The target is a terminase protein, part of the machinery that packages DNA into viral capsids. Its binding site was largely helical, with nonpolar patches set among charged and polar side chains.

Target sequence: MARVKRETMRKRIEKDLMNQLKEKKIVGNHYADLIQDYLSLWDLKCVLFDDIEEIGIKVSGMHGPKSNPSITDLHKTNDRMIKILDALGLEASAEEQKTPSKPKSSAKDLT

Starting binder, 64 residues: QSLASAGGKVSPSLAKILRMEIEDVQYYLSLIEKDFRESGSPDNEKYLKDFKSDLAQFKKMLAQ

Modelled complex:
């Protein structure tokens, strides 16, 4: 049941990321790779989510209970996903603005 | 009202993804806060800081 909802959400996420590229007219093979990377990280996030829900925040260790390592991995996954979304959102916007690319102040100073 | 939900600089497509990620981080924050109150583990304080940082970054992106 949760997996069926996640498969539908995964397709929606892929579509939304592809729409972002189309709407911003972003070109480049690495943006398609970034979308695949995001989807792979989203899959990993779902697995980590299931592990924490099943096993909990604490797990058995050799020296007693300790934190589930999936918690740290989830934070690392969030960090990587943030970087990808930033590249798709901010990098695309910067490319649209930097068509002339020269600093305005250098133009005033030289002329 | 639709202007606020659209998020001016972020596309509607990215805004939907960011809202989903924000909800997920908020959920884990609530779980870790509950466990921290019950156990007092120092590791949970570190995790709270990490996830609060993740939440702040997602929210900052949505506000752009």

The binder laid two helices across this site. The first ran from target Q20 past Y38 and F49 to K58, and the second returned along target S67, I71, H75 and I82. All structures and binding outcomes described here were computed, not measured.

## Mutant 1: positions 39, 51 and 58

The swaps were S to F at position 39, F to I at position 51 and F to V at position 58. Binder S39 had grazed target K58, F51 had rested on target I71, L74 and H75, and F58 on target N78 and I82.

The model suggested that these swaps severely hindered recognition, so the start remained the working design. F39 leaned on target K58, but I51 only brushed H75 and V58 kept just I82. Shrinking two aromatic residues probably loosened the second helix's packing, though no single swap could be blamed.

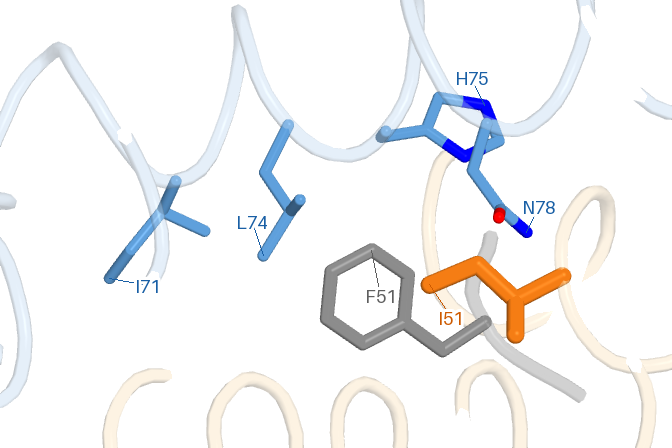
F to I at position 51 near target I71, L74 and H75, with the old side chain gray, the new one orange and target residues blue. Dashes in these pictures mark polar contacts in a single prediction; only those that persist from model to model count as bonds in the text.

## Mutant 2: position 24

Swapping D to F at position 24 replaced a salt bridge partner of target K45. Predicted affinity, set against the working design, came out about even, and the swap was not kept. The ring settled on target F49, perhaps repaying the lost charge pair with nonpolar contact.

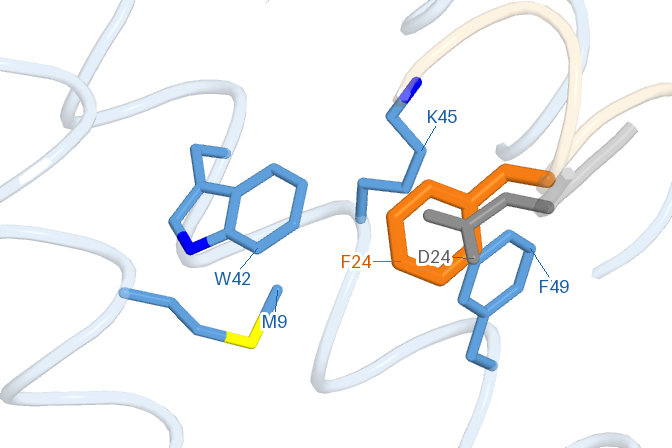
D to F at position 24, near target W42, K45 and F49.

## Mutant 3: positions 1 and 51

Q to S at position 1 changed a residue with no lasting target contact, while F to Y at position 51 added a hydroxyl to the ring lying on target I71, L74 and H75.

This mutant showed improved predicted binding and became the working design. Y51 kept the packing and hydrogen bonded to the backbone of target I71, and binder K16 gained a salt bridge to target D16. Since S1 stayed free, the tyrosine was the likelier contributor.

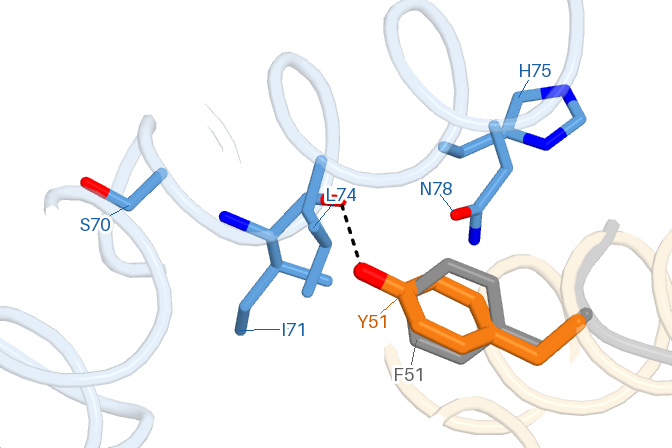
F to Y at position 51, near target I71, L74 and H75.

## Mutant 4: positions 20, 47 and 58

Next came M to N at position 20, Y to V at position 47 and F to S at position 58. On the target, the methionine had touched M9 and I13, the tyrosine S67 and I71, and the phenylalanine N78 and I82.

The model indicated much poorer recognition, and the mutant was dropped. Each smaller residue kept only part of its contacts, and binder D54 lost target N78. Both mutants that shrank F58 lost that hydrogen bond, hinting that the ring supported its neighbor.

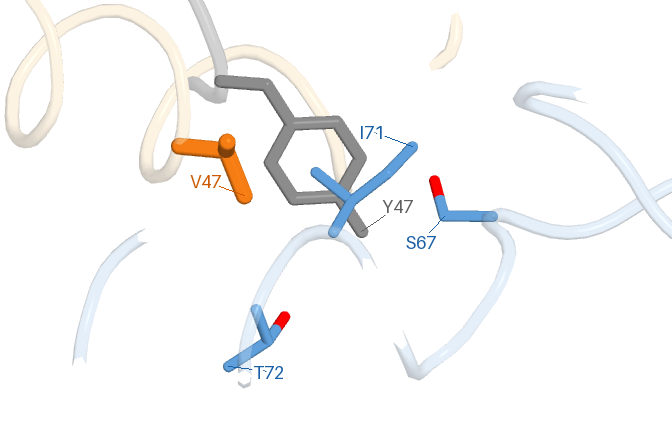
Y to V at position 47, near target S67 and I71.

## Mutant 5: positions 16, 17 and 47

This mutant combined K to R at position 16, I to L at position 17 and Y to D at position 47. The lysine had paired with target D16, the isoleucine had touched target D16, L17, Y38 and L85, and the tyrosine target S67 and I71.

Its computed affinity came out ahead, and all three swaps were carried forward. R16 kept the salt bridge and lay against target R12 despite their like charges. The leucine fitted against target I13, L17 and Y38, while D47 still hydrogen bonded to target S67. The benefit could not be assigned to one swap.

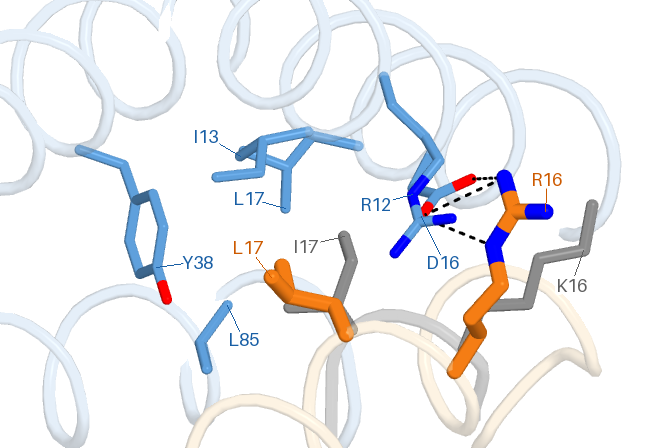
I to L at position 17 and K to R at position 16, near target R12, I13, D16 and Y38.

## Mutant 6: position 44

N to D at position 44 put a charge on a residue that had hydrogen bonded to target K58. The mutant showed better modelled binding and became the working design. D44 formed a salt bridge with that lysine, which apparently outweighed losing the one between binder D24 and target K45.

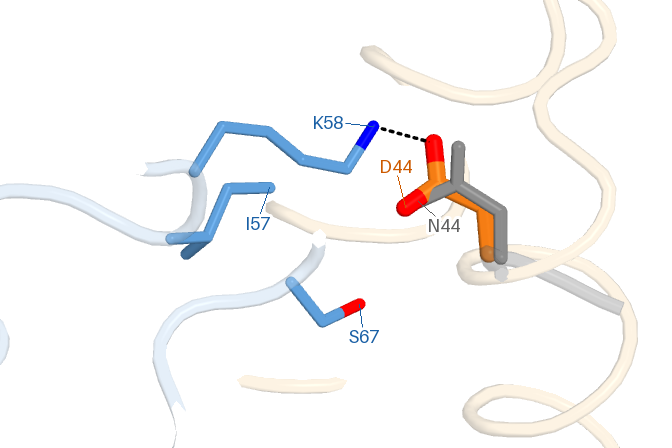
N to D at position 44, near target I57, K58 and S67.

## Mutant 7: positions 9, 35 and 44

The swaps were K to A at position 9, D to E at position 35 and D to K at position 44. Binder K9 had skimmed target Q20 and K24, and both aspartates had paired with target K58.

Predicted recognition suffered badly, and none was kept. A9 reached target Q20 and L90, and E35 preserved its salt bridge, but K44 turned to target I57 and S67. Reversing a favorable charge near target K58 was the most plausible cause.

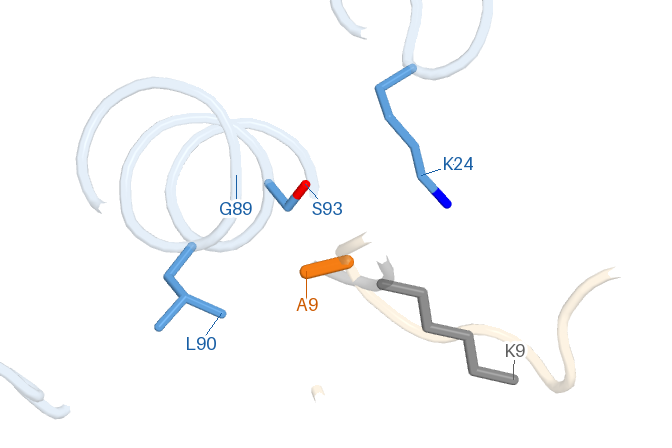
K to A at position 9, near target K24 and L90.

## Mutant 8: position 54

D to H at position 54 replaced a side chain hydrogen bonded to target H75 and N78. Predicted affinity fell far behind that of the working design. The histidine bonded to the backbone of target H75 and reached I82, but the hydrogen bond to target N78 vanished, as did binder F58's contact there. This polar spot seemed to need a small acid more than added bulk.

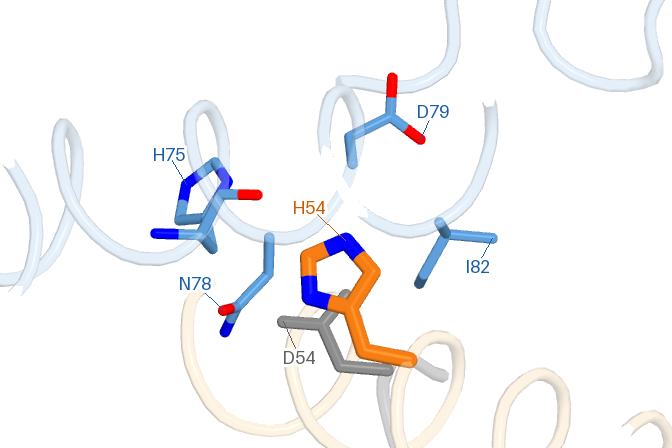
D to H at position 54, near target H75, N78 and I82.

## Mutant 9: positions 8 and 50

G to L at position 8 accompanied D to Y at position 50. The glycine had held no steady contact, and the aspartate had rested on target H75.

The mutant showed sharply reduced predicted binding and was set aside. L8 touched target Q20, L21, K24 and L88, and Y50 stayed on H75, but the binder shifted and its S11 lost target Q20. The new contacts may have displaced better ones.

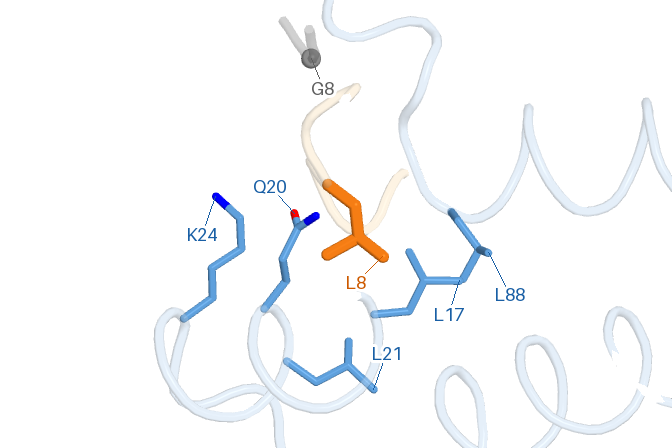
G to L at position 8, near target Q20, K24 and L88, with the old binder overlaid on the new pose.

## Mutant 10: positions 6, 14 and 21

Here the swaps were A to E at position 6, L to R at position 14 and E to F at position 21. The alanine had been free, the leucine had touched target Q20, and the glutamate had bonded to target Y38 and K45.

The model suggested that they hindered recognition, so the working design stood. E6 stayed free, R14 paired with target D86, and F21 nestled among target Y38, N78, M81 and I82 as the binder moved. That packing probably failed to repay the lost polar bonds.

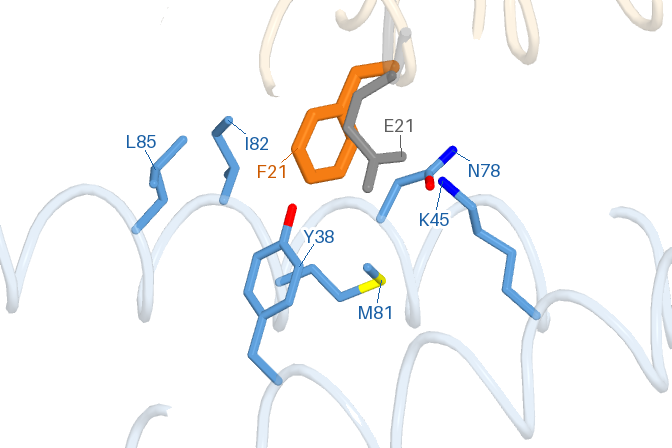
E to F at position 21, near target Y38, K45 and M81.

## Mutant 11: positions 14 and 54

L to F at position 14 and D to Y at position 54 enlarged residues that had met target Q20 and target H75 and N78, respectively. Modelled affinity came out far behind, and both were discarded. F14 added target L85, L88 and G89, and Y54 added I82. Like histidine, however, tyrosine lost the hydrogen bond to target N78, a likely part of the cost.

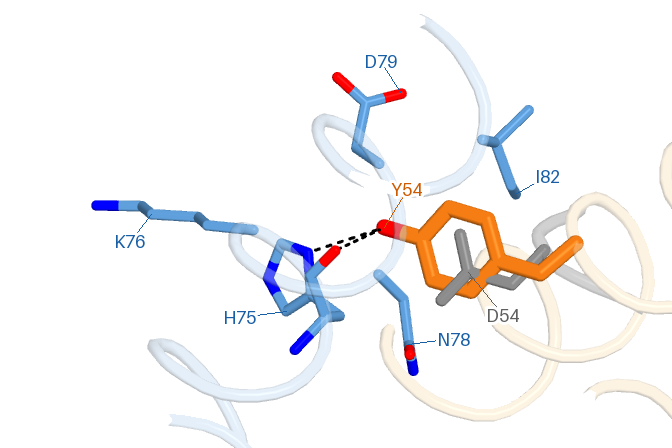
D to Y at position 54, near target H75, N78 and I82.

## Mutant 12: positions 16 and 24

R to Q at position 16 and D to A at position 24 removed two charges. The arginine had contacted target R12 and D16, the aspartate target F49.

The mutant showed weaker predicted binding and was not kept. The binder sat differently, with Q16 on target H75 and A24 grazing K45. Losing the salt bridge to target D16 may have mattered, but the rearrangement obscured the cause.

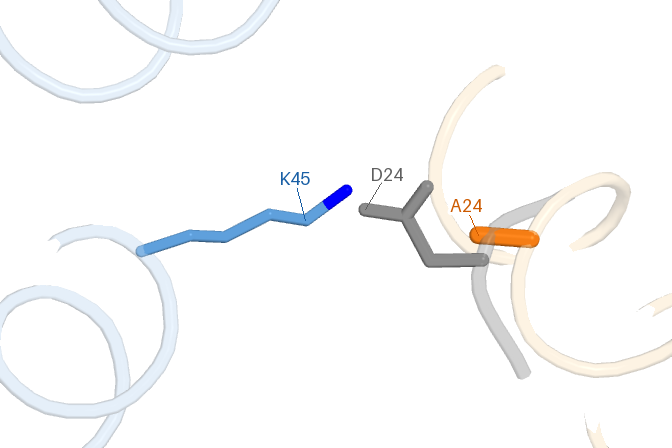
D to A at position 24, near target K45, with the old binder overlaid on the new pose.

## Mutant 13: position 17

L to I at position 17 restored the starting residue where leucine had touched target I13, L17 and Y38. The model suggested little effect on recognition, and leucine stayed. Isoleucine traded target I13 for D16 and L85, so this patch appeared to accept either isomer.

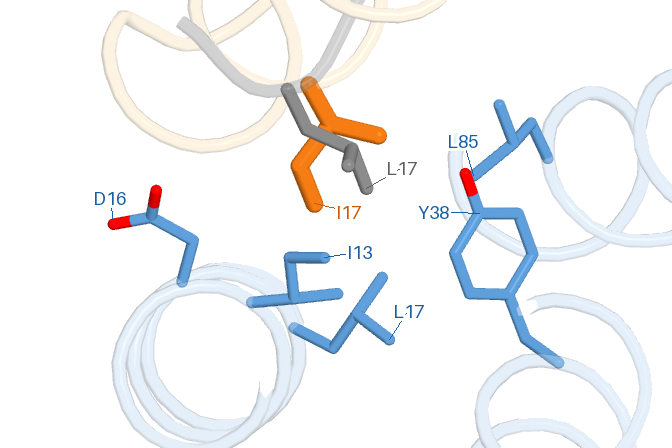
L to I at position 17, near target I13, L17, Y38 and L85.

## Mutant 14: position 3

L to F at position 3 altered a loop residue without a stable target partner. Computed affinity came out roughly level, leaving the working design unchanged. The ring also found no partner, which probably explained the indifference.

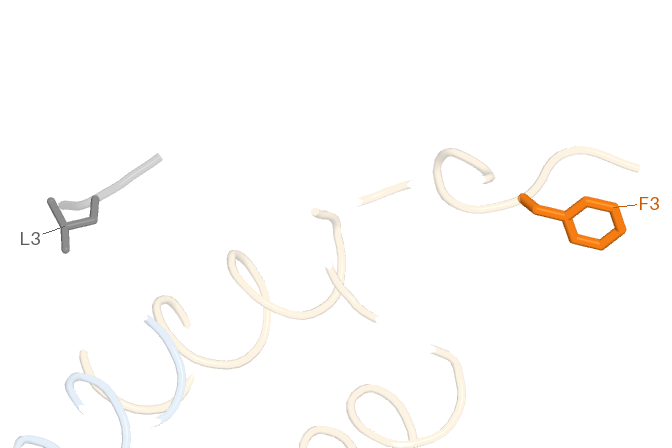
L to F at position 3, with the old binder overlaid on the new pose and no target residue near enough to draw.

## Mutant 15: positions 9, 43 and 57

This mutant carried K to H at position 9, D to E at position 43 and Q to F at position 57. The lysine had brushed target Q20 and K24, the aspartate had bonded to the backbone of target S67, and the glutamine had touched target I82.

It showed reduced predicted binding and was dropped. The binder adopted another placement, with H9 and E43 disengaged and F57 just reaching target M1. The contacts did not reveal which swap drove the move.

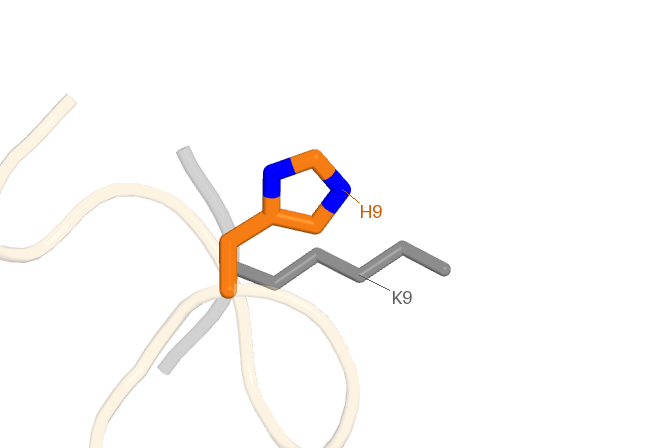
K to H at position 9, with the old binder overlaid on the new pose and no target residue near enough to draw.

## Mutant 16: positions 5 and 51

S to N at position 5 changed a free loop residue, and Y to A at position 51 removed the ring from target I71, L74 and H75.

Modelled recognition was essentially unaffected, and neither swap was adopted. Neither new residue held the target, though binder Y28 gained a hydrogen bond to target N78 and binder D24 paired with target K45. These may have compensated, but the contacts did not fully explain why the ring was dispensable.

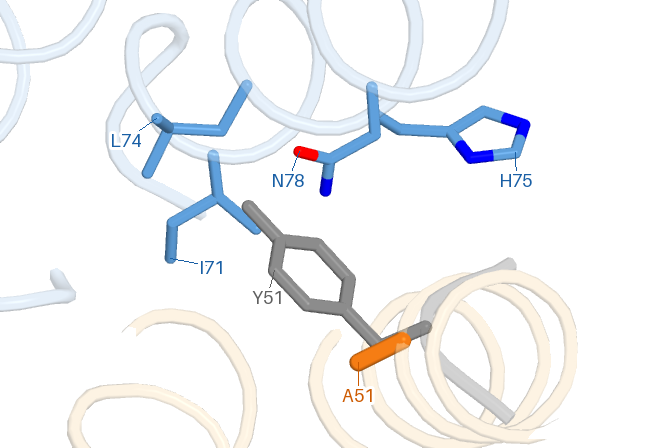
Y to A at position 51, near target I71, L74 and H75.

## Mutant 17: positions 44, 47 and 57

The swaps were D to F at position 44, D to F at position 47 and Q to V at position 57. Binder D44 had paired with target K58, D47 had met target S67 and I71, and Q57 target I82.

Predicted affinity came out far behind, and the working design stood. The binder shifted, with F44 disengaged, F47 on target S67 and I71 without the hydrogen bond, and V57 still on I82. Losing the two acids was the likely reason.

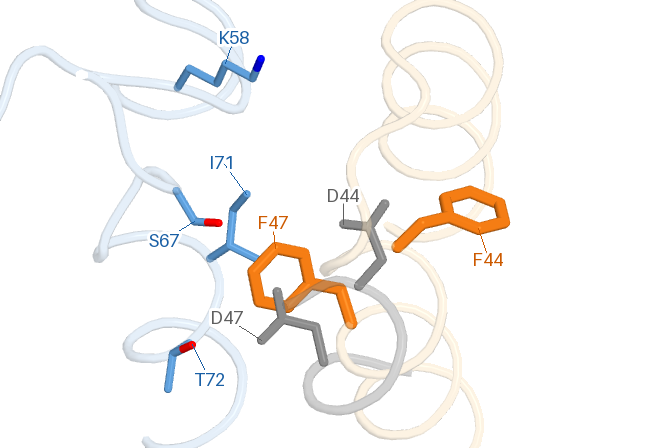
D to F at positions 44 and 47, near target K58, S67 and I71.

## What the predictions favored

The best design was mutant 6, which carried S1, R16, L17, D44, D47 and Y51 and was predicted to bind far better than the start.

Final sequence: SSLASAGGKVSPSLARLLRMEIEDVQYYLSLIEKDFRESGSPDDEKDLKDYKSDLAQFKKMLAQ

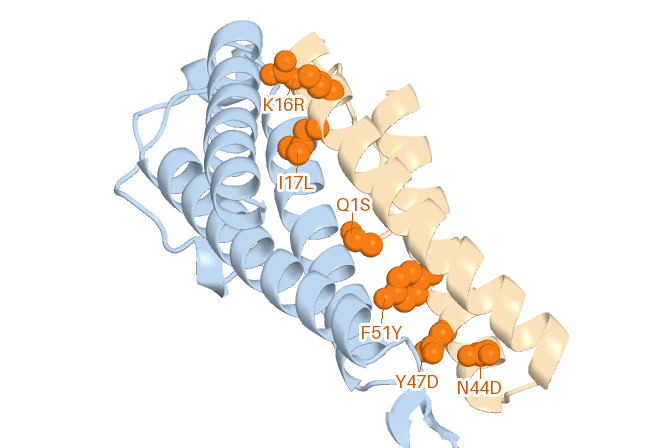
The final complex, with the target pale blue, the binder pale orange and side chains that differ from the start as orange spheres.

The clearest predicted preferences were for two binder aspartates: D44 facing target K58, and D54 bonded to target H75 and N78. Evidence from combined swaps also favored an aromatic F58 against target I82, a nonpolar M20 against target M9 and I13, a positive residue at position 16 beside target D16, and acids at position 21 by target K45 and position 47 by target S67.

Binder position 17 accepted leucine or isoleucine, and position 24 aspartate or phenylalanine. At position 51 tyrosine appeared preferable to phenylalanine, yet alanine was tolerated. The predictions argued against rings at position 54, against mutants that removed the acid at 44 or shrank F58, and against bulky additions that gained contacts while moving the binder from its seat.